Designing a Nanobody Against a Plasmid Maintenance Killer Protein

A surface that mixes charged side chains, small hydrophobic patches and exposed backbone poses a chemical problem: a binder must cover the nonpolar groups while compensating the polar ones for the water they lose. The site considered here, on the plasmid maintenance system killer protein of Posidoniimonas corsicana, was such a surface.

Target sequence: MEVRHVDSDLEDAERNPEYRGALDRKRLRDFRKVMNVLRQVSNETELLRFRSLNYERLKGKRKHEHSVRTNKQWRLIFEIEKRGGPNNNVLVIKGIEDYH

Starting nanobody (VHH): EVQLVESGGGLVEAGGSLRLSCVASGLTLGSSESAWFRQVPGQEREFVSHIRRGDDYTYYADSVKGRFTISRDNAKNAMYLQMNELKPDDTAVYYCAARRPGSGFLLNKPEGAFWGQGTQVTVSS

Predicted structure:
């Protein structure tokens, strides 16, 4: 799917091979693996096939937000911007949060 | 020393408008990830709006989308929040926040950010 990052540091972490930010090498690798899957799927429902991602839609006031796990501690939060068909949606990456 | 100073808060009737300002020193906002947050006493700080360094891509919380506009003036080293169609639920202390590139923090917990002291916005019904 097409991806847009809200935060430039997360975009830099995904895309810049010379990244020198706060994510350590292990967490950076985990993040990039998740981002590769997000870019390769045709729509968000395909994320259900990746059980380790634990894809879910949040509830209540956050029902427009979606999450996948990047590791045991963190999850990636995104919204879906619709562009006129299930295979044309854009993932808007909001950020990473600590879900413990 | 980095300082962020908010101004422009006040009392306004519902449906009214306010413009908040944040002036920075010791930090260049044009090269920083910058955001507005707000806080009601007894609650955690809530994300309001974000403006990216460089390309100025803007992002808004759902509760303010279409009503609030974030902007930056690099010549004045300032950022702004134009708040239109204000509601009583918008009553809060508003904080500007900024961080240097590569400080790498969680969106909902912006560790390593510099914060202003806040400006009170009160919206009467």
């Amino acid at each position: 799917m097409e991806v847009r990052h809200v935060d430039s540091d997360l975009e830099d972490a995904e895309r810049n091979p010379e990244y020198r930010g706060a994510l350590d090498r292990k967490r950076l690798r985990d993040f990039r693996k998740v981002m590769n899957v997000l870019r390769q799927v045709s729509n968000e429902t395909e994320l259900l096939r990746f059980r380790s991602l634990n894809y879910e839609r949040l509830k209540g006031k956050r029902k427009h937000e979606h999450s996948v796990r990047t590791n045991k501690q963190w999850r990636l939060i995104f919204e879906i911007e619709k562009r006129g068909g299930p295979n044309n949606n854009v993932l808007v990456i909001k950020g990473i949060e600590d879900y413990h | 020393e980095v300082q962020l100073v908010e101004s422009g808060g006040g009392l306004v009737e519902a449906g009214g408008s306010l413009r908040l300002s944040c002036v920075a020193s010791g930090l260049t906002l044009g090269s920083s990830e910058s955001a507005w947050f707000r806080q009601v006493p007894g609650q955690e700080r809530e994300f309001v709006s974000h403006i990216r360094r460089g390309d100025d891509y803007t992002y808004y919380a759902d509760s303010v989308k279409g009503r609030f506009t974030i902007s930056r003036d690099n010549a004045k080293n300032a950022m702004y929040l134009q708040m239109n169609e204000l509601k009583p639920d918008d009553t809060a202390v508003y904080y500007c926040a900024a961080r240097r590139p590569g400080s790498g923090f969680l969106l909902n917990k912006p560790e390593g950010a510099f914060w202003g002291q806040g400006t009170q916005v009160t919206v009467s019904s």

All structures and effects described here were computed predictions, and none was checked by experiment. Residues were numbered sequentially along each chain, not by an antibody convention. In each round, replacements were made in the reference, meaning the best nanobody up to that point, and the variant was compared with it.

Round 1. Tyr57 to Met and Tyr59 to Arg altered the binder's CDR2 loop. Tyr57 had only grazed target His5, Val6 and Val92, whereas Tyr59 had rested on both valines and hydrogen-bonded to target Glu79. Compared with the reference, the pair was predicted to reduce affinity greatly. No reliable binding pose emerged. Arginine could in principle pair with Glu79, but it may have been a poor substitute for a ring over the valines.

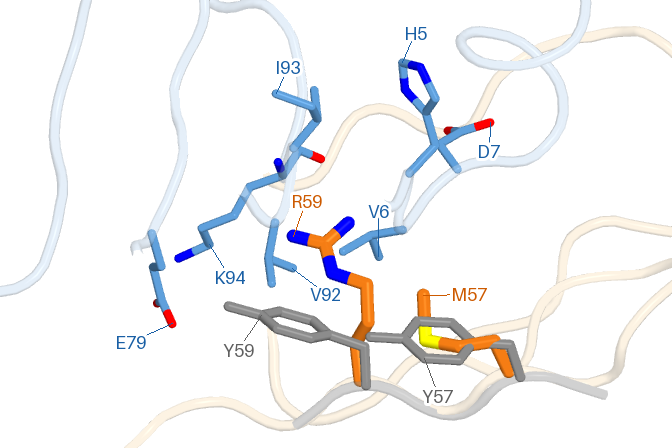
Tyr59 to Arg and Tyr57 to Met, overlaid on the reference pose, with old side chains in gray, new ones in orange and target residues, including Val6, Glu79 and Val92, in blue. Here and below, any dashes link polar atoms that lie close in one sampled model; some don't hold up in repeat predictions, and the text doesn't count them.

Round 2. Arg52 to Thr in CDR2 accompanied Leu106 to Glu in CDR3. Arg52 had formed a salt bridge with target Glu11, hydrogen-bonded to Ser8 and the His5 backbone, and touched Val6. Leu106 had lain against target Ile96 and Glu97. The takeaway was that predicted binding deteriorated sharply. The complex could not be placed with confidence, but threonine was probably too short to reach Glu11, and the new glutamate risked repulsion from Glu97.

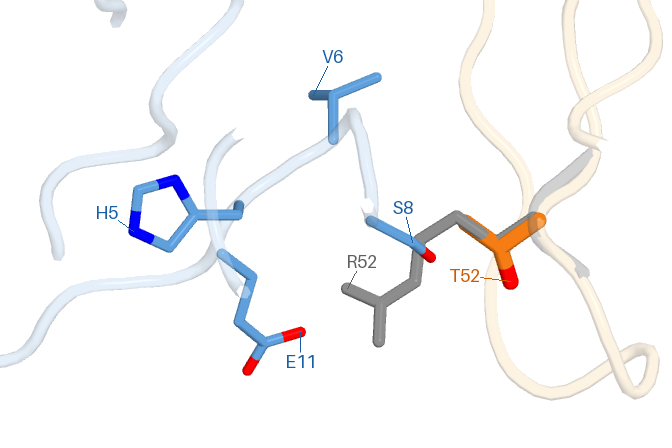
Arg52 to Thr, overlaid on the reference pose beside target His5, Val6, Ser8 and Glu11.

Round 3. Arg53 to Pro in CDR2 was combined with Arg99 to Val in CDR3. Both arginines had formed salt bridges with target Asp9, while Arg53 also touched target Ser8 and Arg99 also paired with target Asp7. With these replacements in place, modelled binding fell steeply, and the pose was uncertain. Removing positive charge opposite the aspartates was a likely cause.

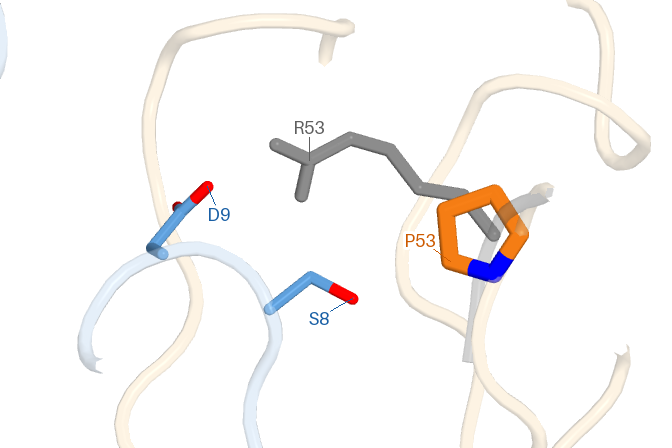
Arg53 to Pro, overlaid on the reference pose beside target Ser8 and Asp9.

Round 4. Arg52 to His and Arg53 to Pro changed the neighbors that had paired with target Glu11 and Asp9, respectively. Given these replacements, the variant was expected to fall far short of the reference in binding. Its contacts could not be assigned. Neither a mostly neutral histidine nor a proline was likely to sustain the salt bridges, and proline may also have strained the loop.

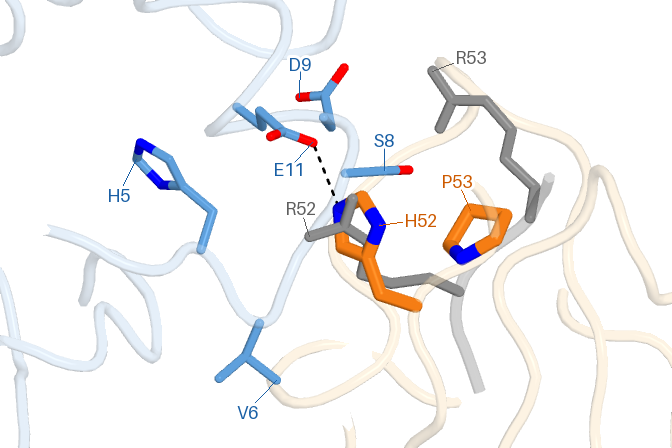
Arg52 to His and Arg53 to Pro, with target His5, Val6, Ser8, Asp9 and Glu11.

Round 5. Glu33 to Tyr in CDR1 came with Leu106 to Trp. Glu33 had hydrogen-bonded to the side chain and backbone of target Ser8, close to the like charge of target Asp7, and Leu106 had contacted target Ile96 and Glu97. The pair was predicted to reduce affinity relative to the reference. No dependable pose was found. Losing the bonds to Ser8, or crowding by the rings, may have outweighed any relief of repulsion.

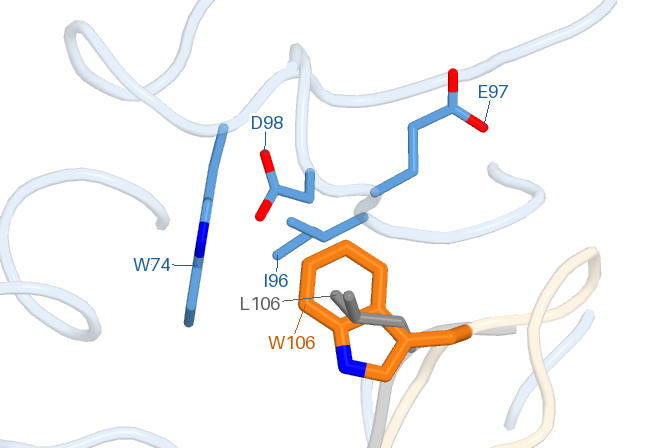
Leu106 to Trp, with target Trp74, Ile96, Glu97 and Asp98.

Round 6. Gly102 to Ser and Gly104 to Tyr added side chains to CDR3. The Gly102 backbone had hydrogen-bonded to target Asp9 and the backbone of target Ala22, residues that Gly104 only brushed. The result was that computed binding deteriorated, leaving the arrangement in doubt. Because glycine permits tight turns and close approach, either side chain might have disturbed the loop's fit.

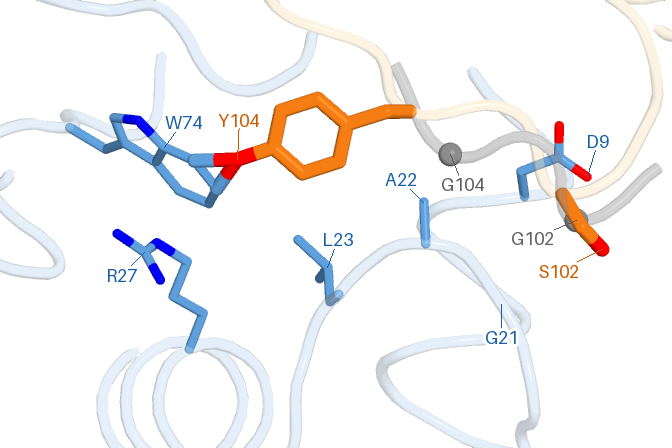
Gly102 to Ser and Gly104 to Tyr, with target residues including Asp9, Ala22 and Leu23.

Round 7. Tyr59 to Phe removed the hydroxyl that had bonded to target Glu79, and Leu107 to Val shortened a CDR3 side chain lying on target Lys94 and Gly95. With both in place, predicted binding rose. Phe59 still covered target Val6 and Val92 and now met Lys94, while Val107 kept only Lys94. Binder Asp62 also no longer sat near the like charge of Glu79. Better nonpolar packing or less repulsion could explain the gain, though neither replacement was tested alone. This variant became the reference.

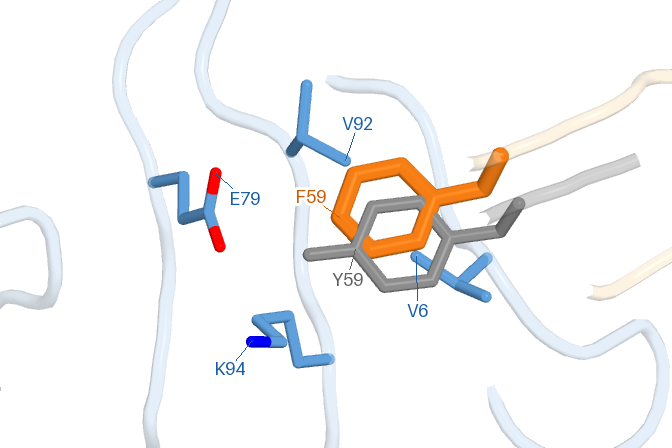
Tyr59 to Phe, with target Val6, Glu79, Val92 and Lys94.

Round 8. Arg53 to Glu was paired with Asn108 to Ser in CDR3. Arg53 had engaged target Ser8 and Asp9, while Asn108 had scarcely reached target Arg62 and Glu97. The variant was expected to trail the reference in binding by a wide margin. It had no trustworthy pose, plausibly because attraction to Asp9 had become repulsion.

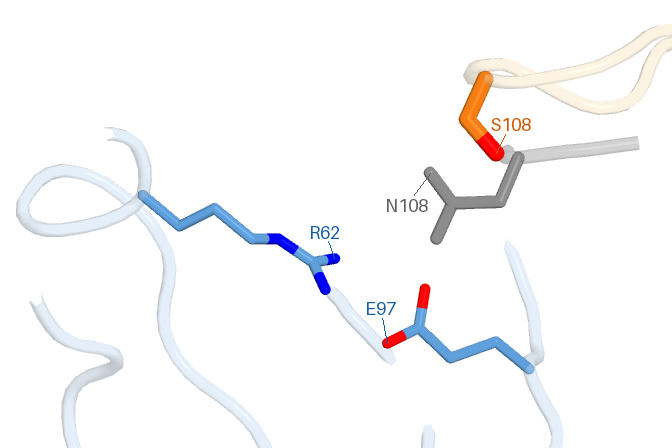
Asn108 to Ser, overlaid on the reference pose beside target Arg62 and Glu97.

Round 9. Arg99 to Val accompanied Asn108 to Glu. In this reference, Arg99 had paired with target Asp7, and Asn108 had skimmed target Arg62 and Glu97. These replacements were predicted to reduce affinity severely. The new contacts remained unknown, but a lost salt bridge and an added acid near Glu97 could both have contributed.

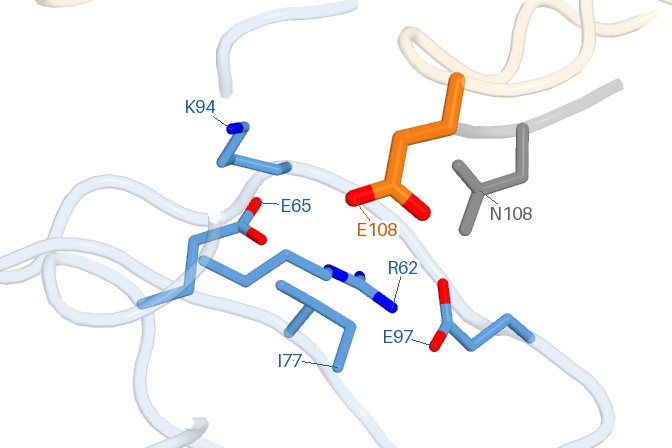
Asn108 to Glu, overlaid on the reference pose near target Arg62, Glu65, Lys94 and Glu97.

Round 10. His50 to Asp in CDR2 and Ser103 to Glu in CDR3 each introduced an acid. His50 had pressed against target Val6 and hydrogen-bonded to its backbone, and Ser103 had lightly touched target Asp9. Here modelled binding deteriorated greatly, with no credible placement. The added carboxylates were probably ill suited to the region around target Asp7 and Asp9.

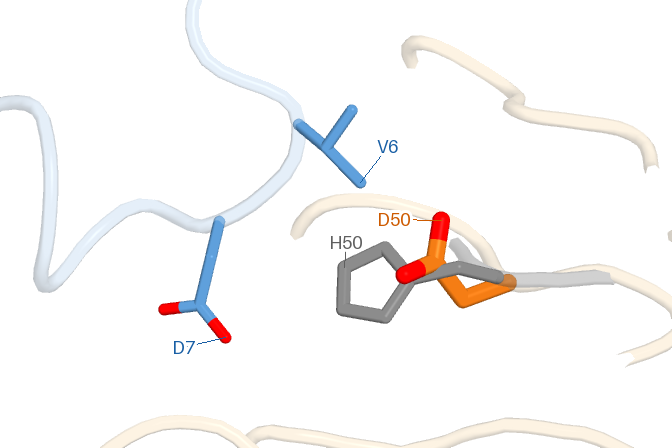
His50 to Asp, overlaid on the reference pose beside target Val6 and Asp7.

Round 11. Tyr57 to Lys came with Asn108 to Trp. Tyr57 had leaned on target Arg4, while Asn108 had made only glancing contact with target Arg62 and Glu97. With these in place, computed binding fell sharply, and the geometry was unresolved. Lysine may have been repelled by Arg4, or tryptophan may have lacked room.

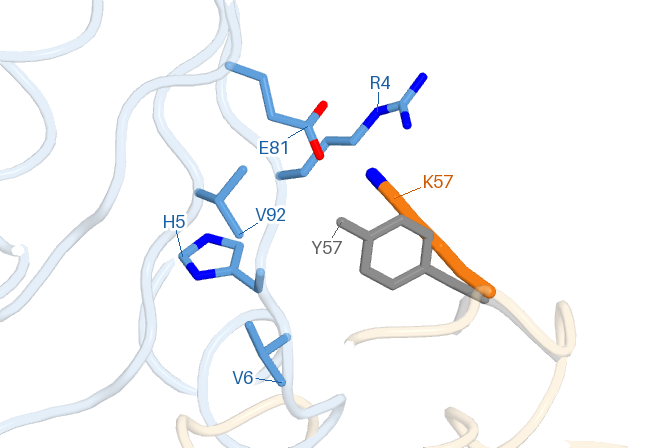
Tyr57 to Lys, overlaid on the reference pose near target Arg4, Val6, Glu81 and Val92.

Round 12. Glu33 to Ser was combined with Phe105 to Ile in CDR3. Glu33 had touched target Asp7 and hydrogen-bonded to Ser8, and Phe105 had nestled among target Asp9, Leu10, Ala22 and Leu23. Given this pair, binding was expected to fall well short of the reference. No pose was convincing. Serine may have lacked the reach of glutamate, and branched isoleucine the shape of a flat ring.

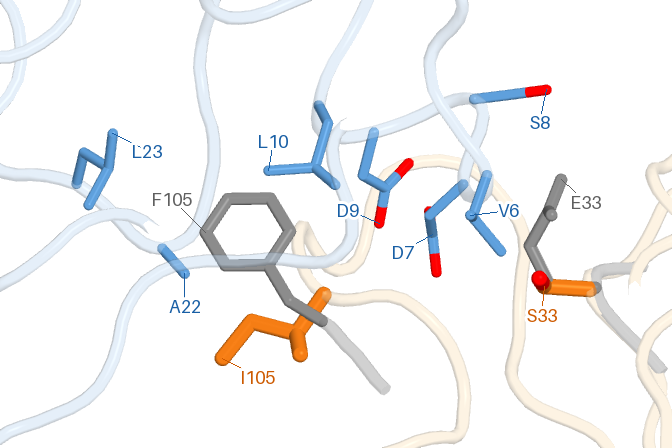
Phe105 to Ile and Glu33 to Ser, overlaid on the reference pose near target Asp7, Ser8, Leu10, Ala22 and Leu23.

Round 13. Glu33 to Arg reversed the charge beside target Asp7 and Ser8, and Phe105 to Tyr added a hydroxyl to the ring against target Leu10, Ala22 and Leu23. The pair was predicted to lower affinity greatly, and its pose was unreliable. Although arginine offered a charge complementary to Asp7, the hydrogen bonding of Glu33 may have mattered more. Alternatively, the hydroxyl may have been costly to bury.

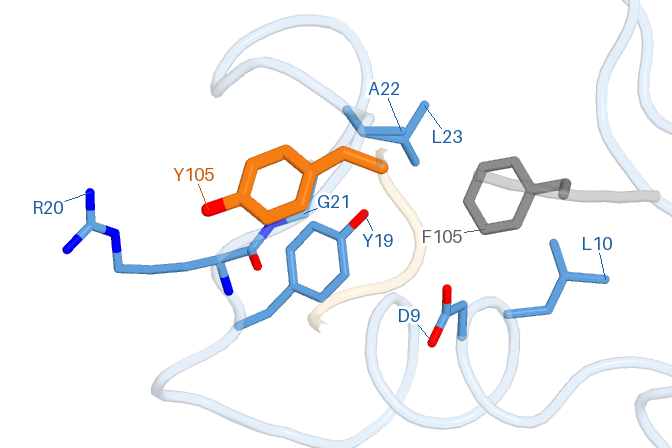
Phe105 to Tyr, overlaid on the reference pose near target Asp9, Leu10, Ala22 and Leu23.

Round 14. Ser103 to Lys and Leu106 to Asn changed residues that, in this reference, had only grazed target Asp9 and Asp7, respectively. The takeaway was that predicted binding improved greatly. The backbones of binder Lys103 and Gly104 now hydrogen-bonded to Asp9, while Asn106 merely skirted the target strand from Lys94 to Glu97. Binder Val107 gained a backbone-to-backbone hydrogen bond with Lys94, and binder Phe105 exchanged contact with Asp9 for target Ile96. Target Val6 lost its hydrogen bond with binder His50 and its packing with binder Arg52. The gain may have come from a better-seated CDR3 and extra positive charge near an acidic surface, although Lys103 formed no salt bridge. Both replacements were carried into the new reference.

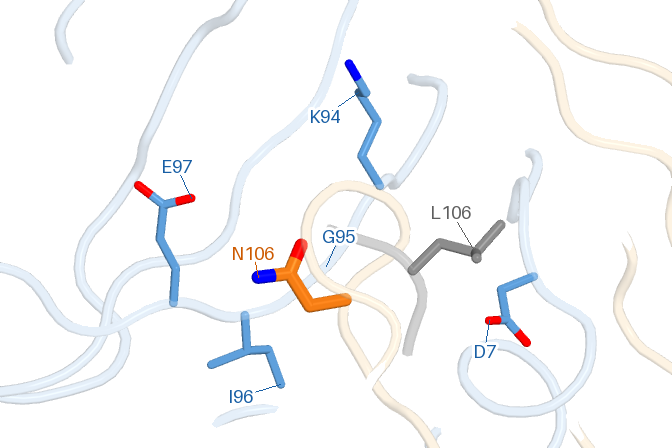
Leu106 to Asn, with target Asp7, Lys94, Gly95, Ile96 and Glu97.

Round 15. Phe59 to Tyr accompanied Pro101 to Thr in CDR3. Phe59 had sat against target Val6, Glu79, Val92 and Lys94, and Pro101 had hardly touched target Asp9. With these in place, modelled binding fell steeply. Tyr59 regained the hydrogen bond to Glu79 but lost packing with it and Lys94, while Thr101 stayed peripheral. Binder Asp62 lost a hydrogen bond to target His64, and binder Arg52 regained contact with Val6. These shifts did not clearly explain so large a drop, and losing proline's rigidity may have contributed.

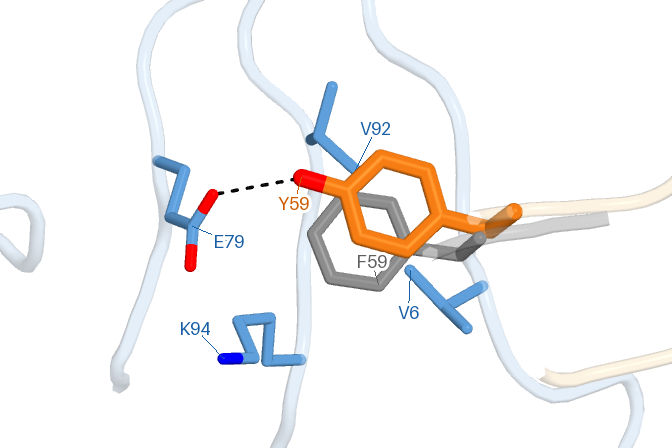
Phe59 to Tyr, with target Val6, Glu79, Val92 and Lys94.

Round 16. Phe59 to Tyr, on the same patch, was now paired with Gly102 to Lys, where the backbone had bonded to target Asp9 and Ala22. The variant was expected to fall short of the reference in binding. Lys102 kept those bonds and added a salt bridge to target Asp12, and binder His50, Arg52 and Phe105 also gained contacts. However, Tyr59 again bonded to target Glu79 while losing Lys94, and binder Gly104 lost its bond to Asp9. The added interactions apparently did not repay these losses.

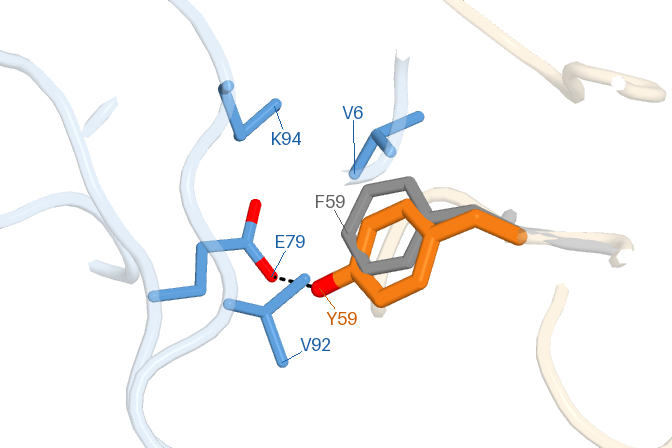
Phe59 to Tyr, shown among target Val6, Glu79, Val92 and Lys94.

Round 17. Arg99 to Gly came with Asn108 to Asp. Arg99 had formed salt bridges with target Asp7 and Asp9, and Asn108 had hydrogen-bonded to target Glu65. Compared with the reference, the pair was predicted to reduce affinity greatly. No secure pose was obtained. Glycine could not pair with the target's aspartates, and Asp108 probably set one acid against another.

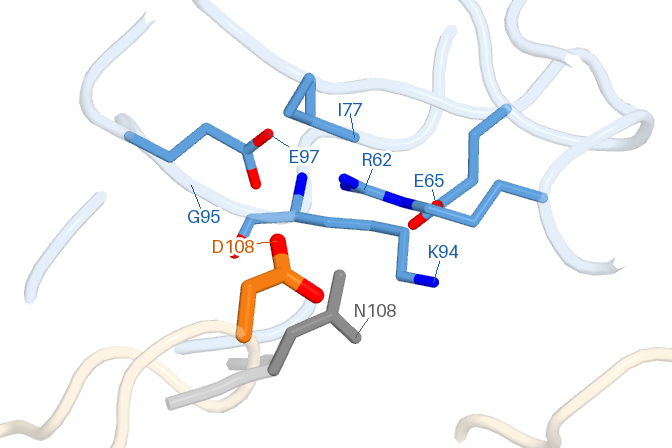
Asn108 to Asp, overlaid on the reference pose near target Arg62, Glu65, Lys94 and Glu97.

The best design was that of round 14, which carried Tyr59 to Phe, Ser103 to Lys, Leu106 to Asn and Leu107 to Val. Its interface was modelled with confidence, and it was predicted to bind far better than the starting nanobody.

Final sequence: EVQLVESGGGLVEAGGSLRLSCVASGLTLGSSESAWFRQVPGQEREFVSHIRRGDDYTFYADSVKGRFTISRDNAKNAMYLQMNELKPDDTAVYYCAARRPGKGFNVNKPEGAFWGQGTQVTVSS

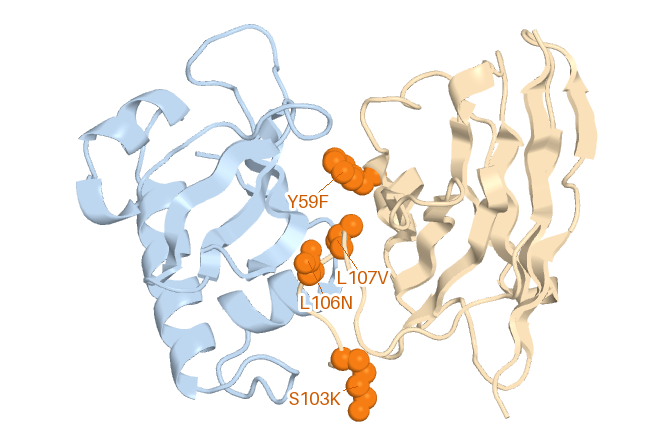
The final complex, with the target in pale blue, the binder in pale orange and the side chains changed from the start as orange spheres.

The predictions favored a binder that met the target's acids with positive charge: Arg52 opposite target Glu11, Arg53 opposite Asp9, and Arg99 opposite Asp7 and Asp9. They favored hydrogen-bonding side chains at binder Glu33 and Asn108, facing target Ser8 and Glu65. Binder rings supplied packing, with His50, Tyr57 and Phe59 around target Val6, and Phe105 against target Ala22, Leu23 and Ile96. With Lys103, Asn106 and Val107 present and Gly102 and Gly104 retained, the CDR3 backbone itself bonded to target Asp9, Ala22, Lys94 and Ile96.

The predictions disfavored variants that removed those arginines, added acids near the target's carboxylates, replaced Glu33 or the two CDR3 glycines, or put a hydroxyl on Phe59 or Phe105. Because replacements always came in pairs, each preference for a single position remained an inference.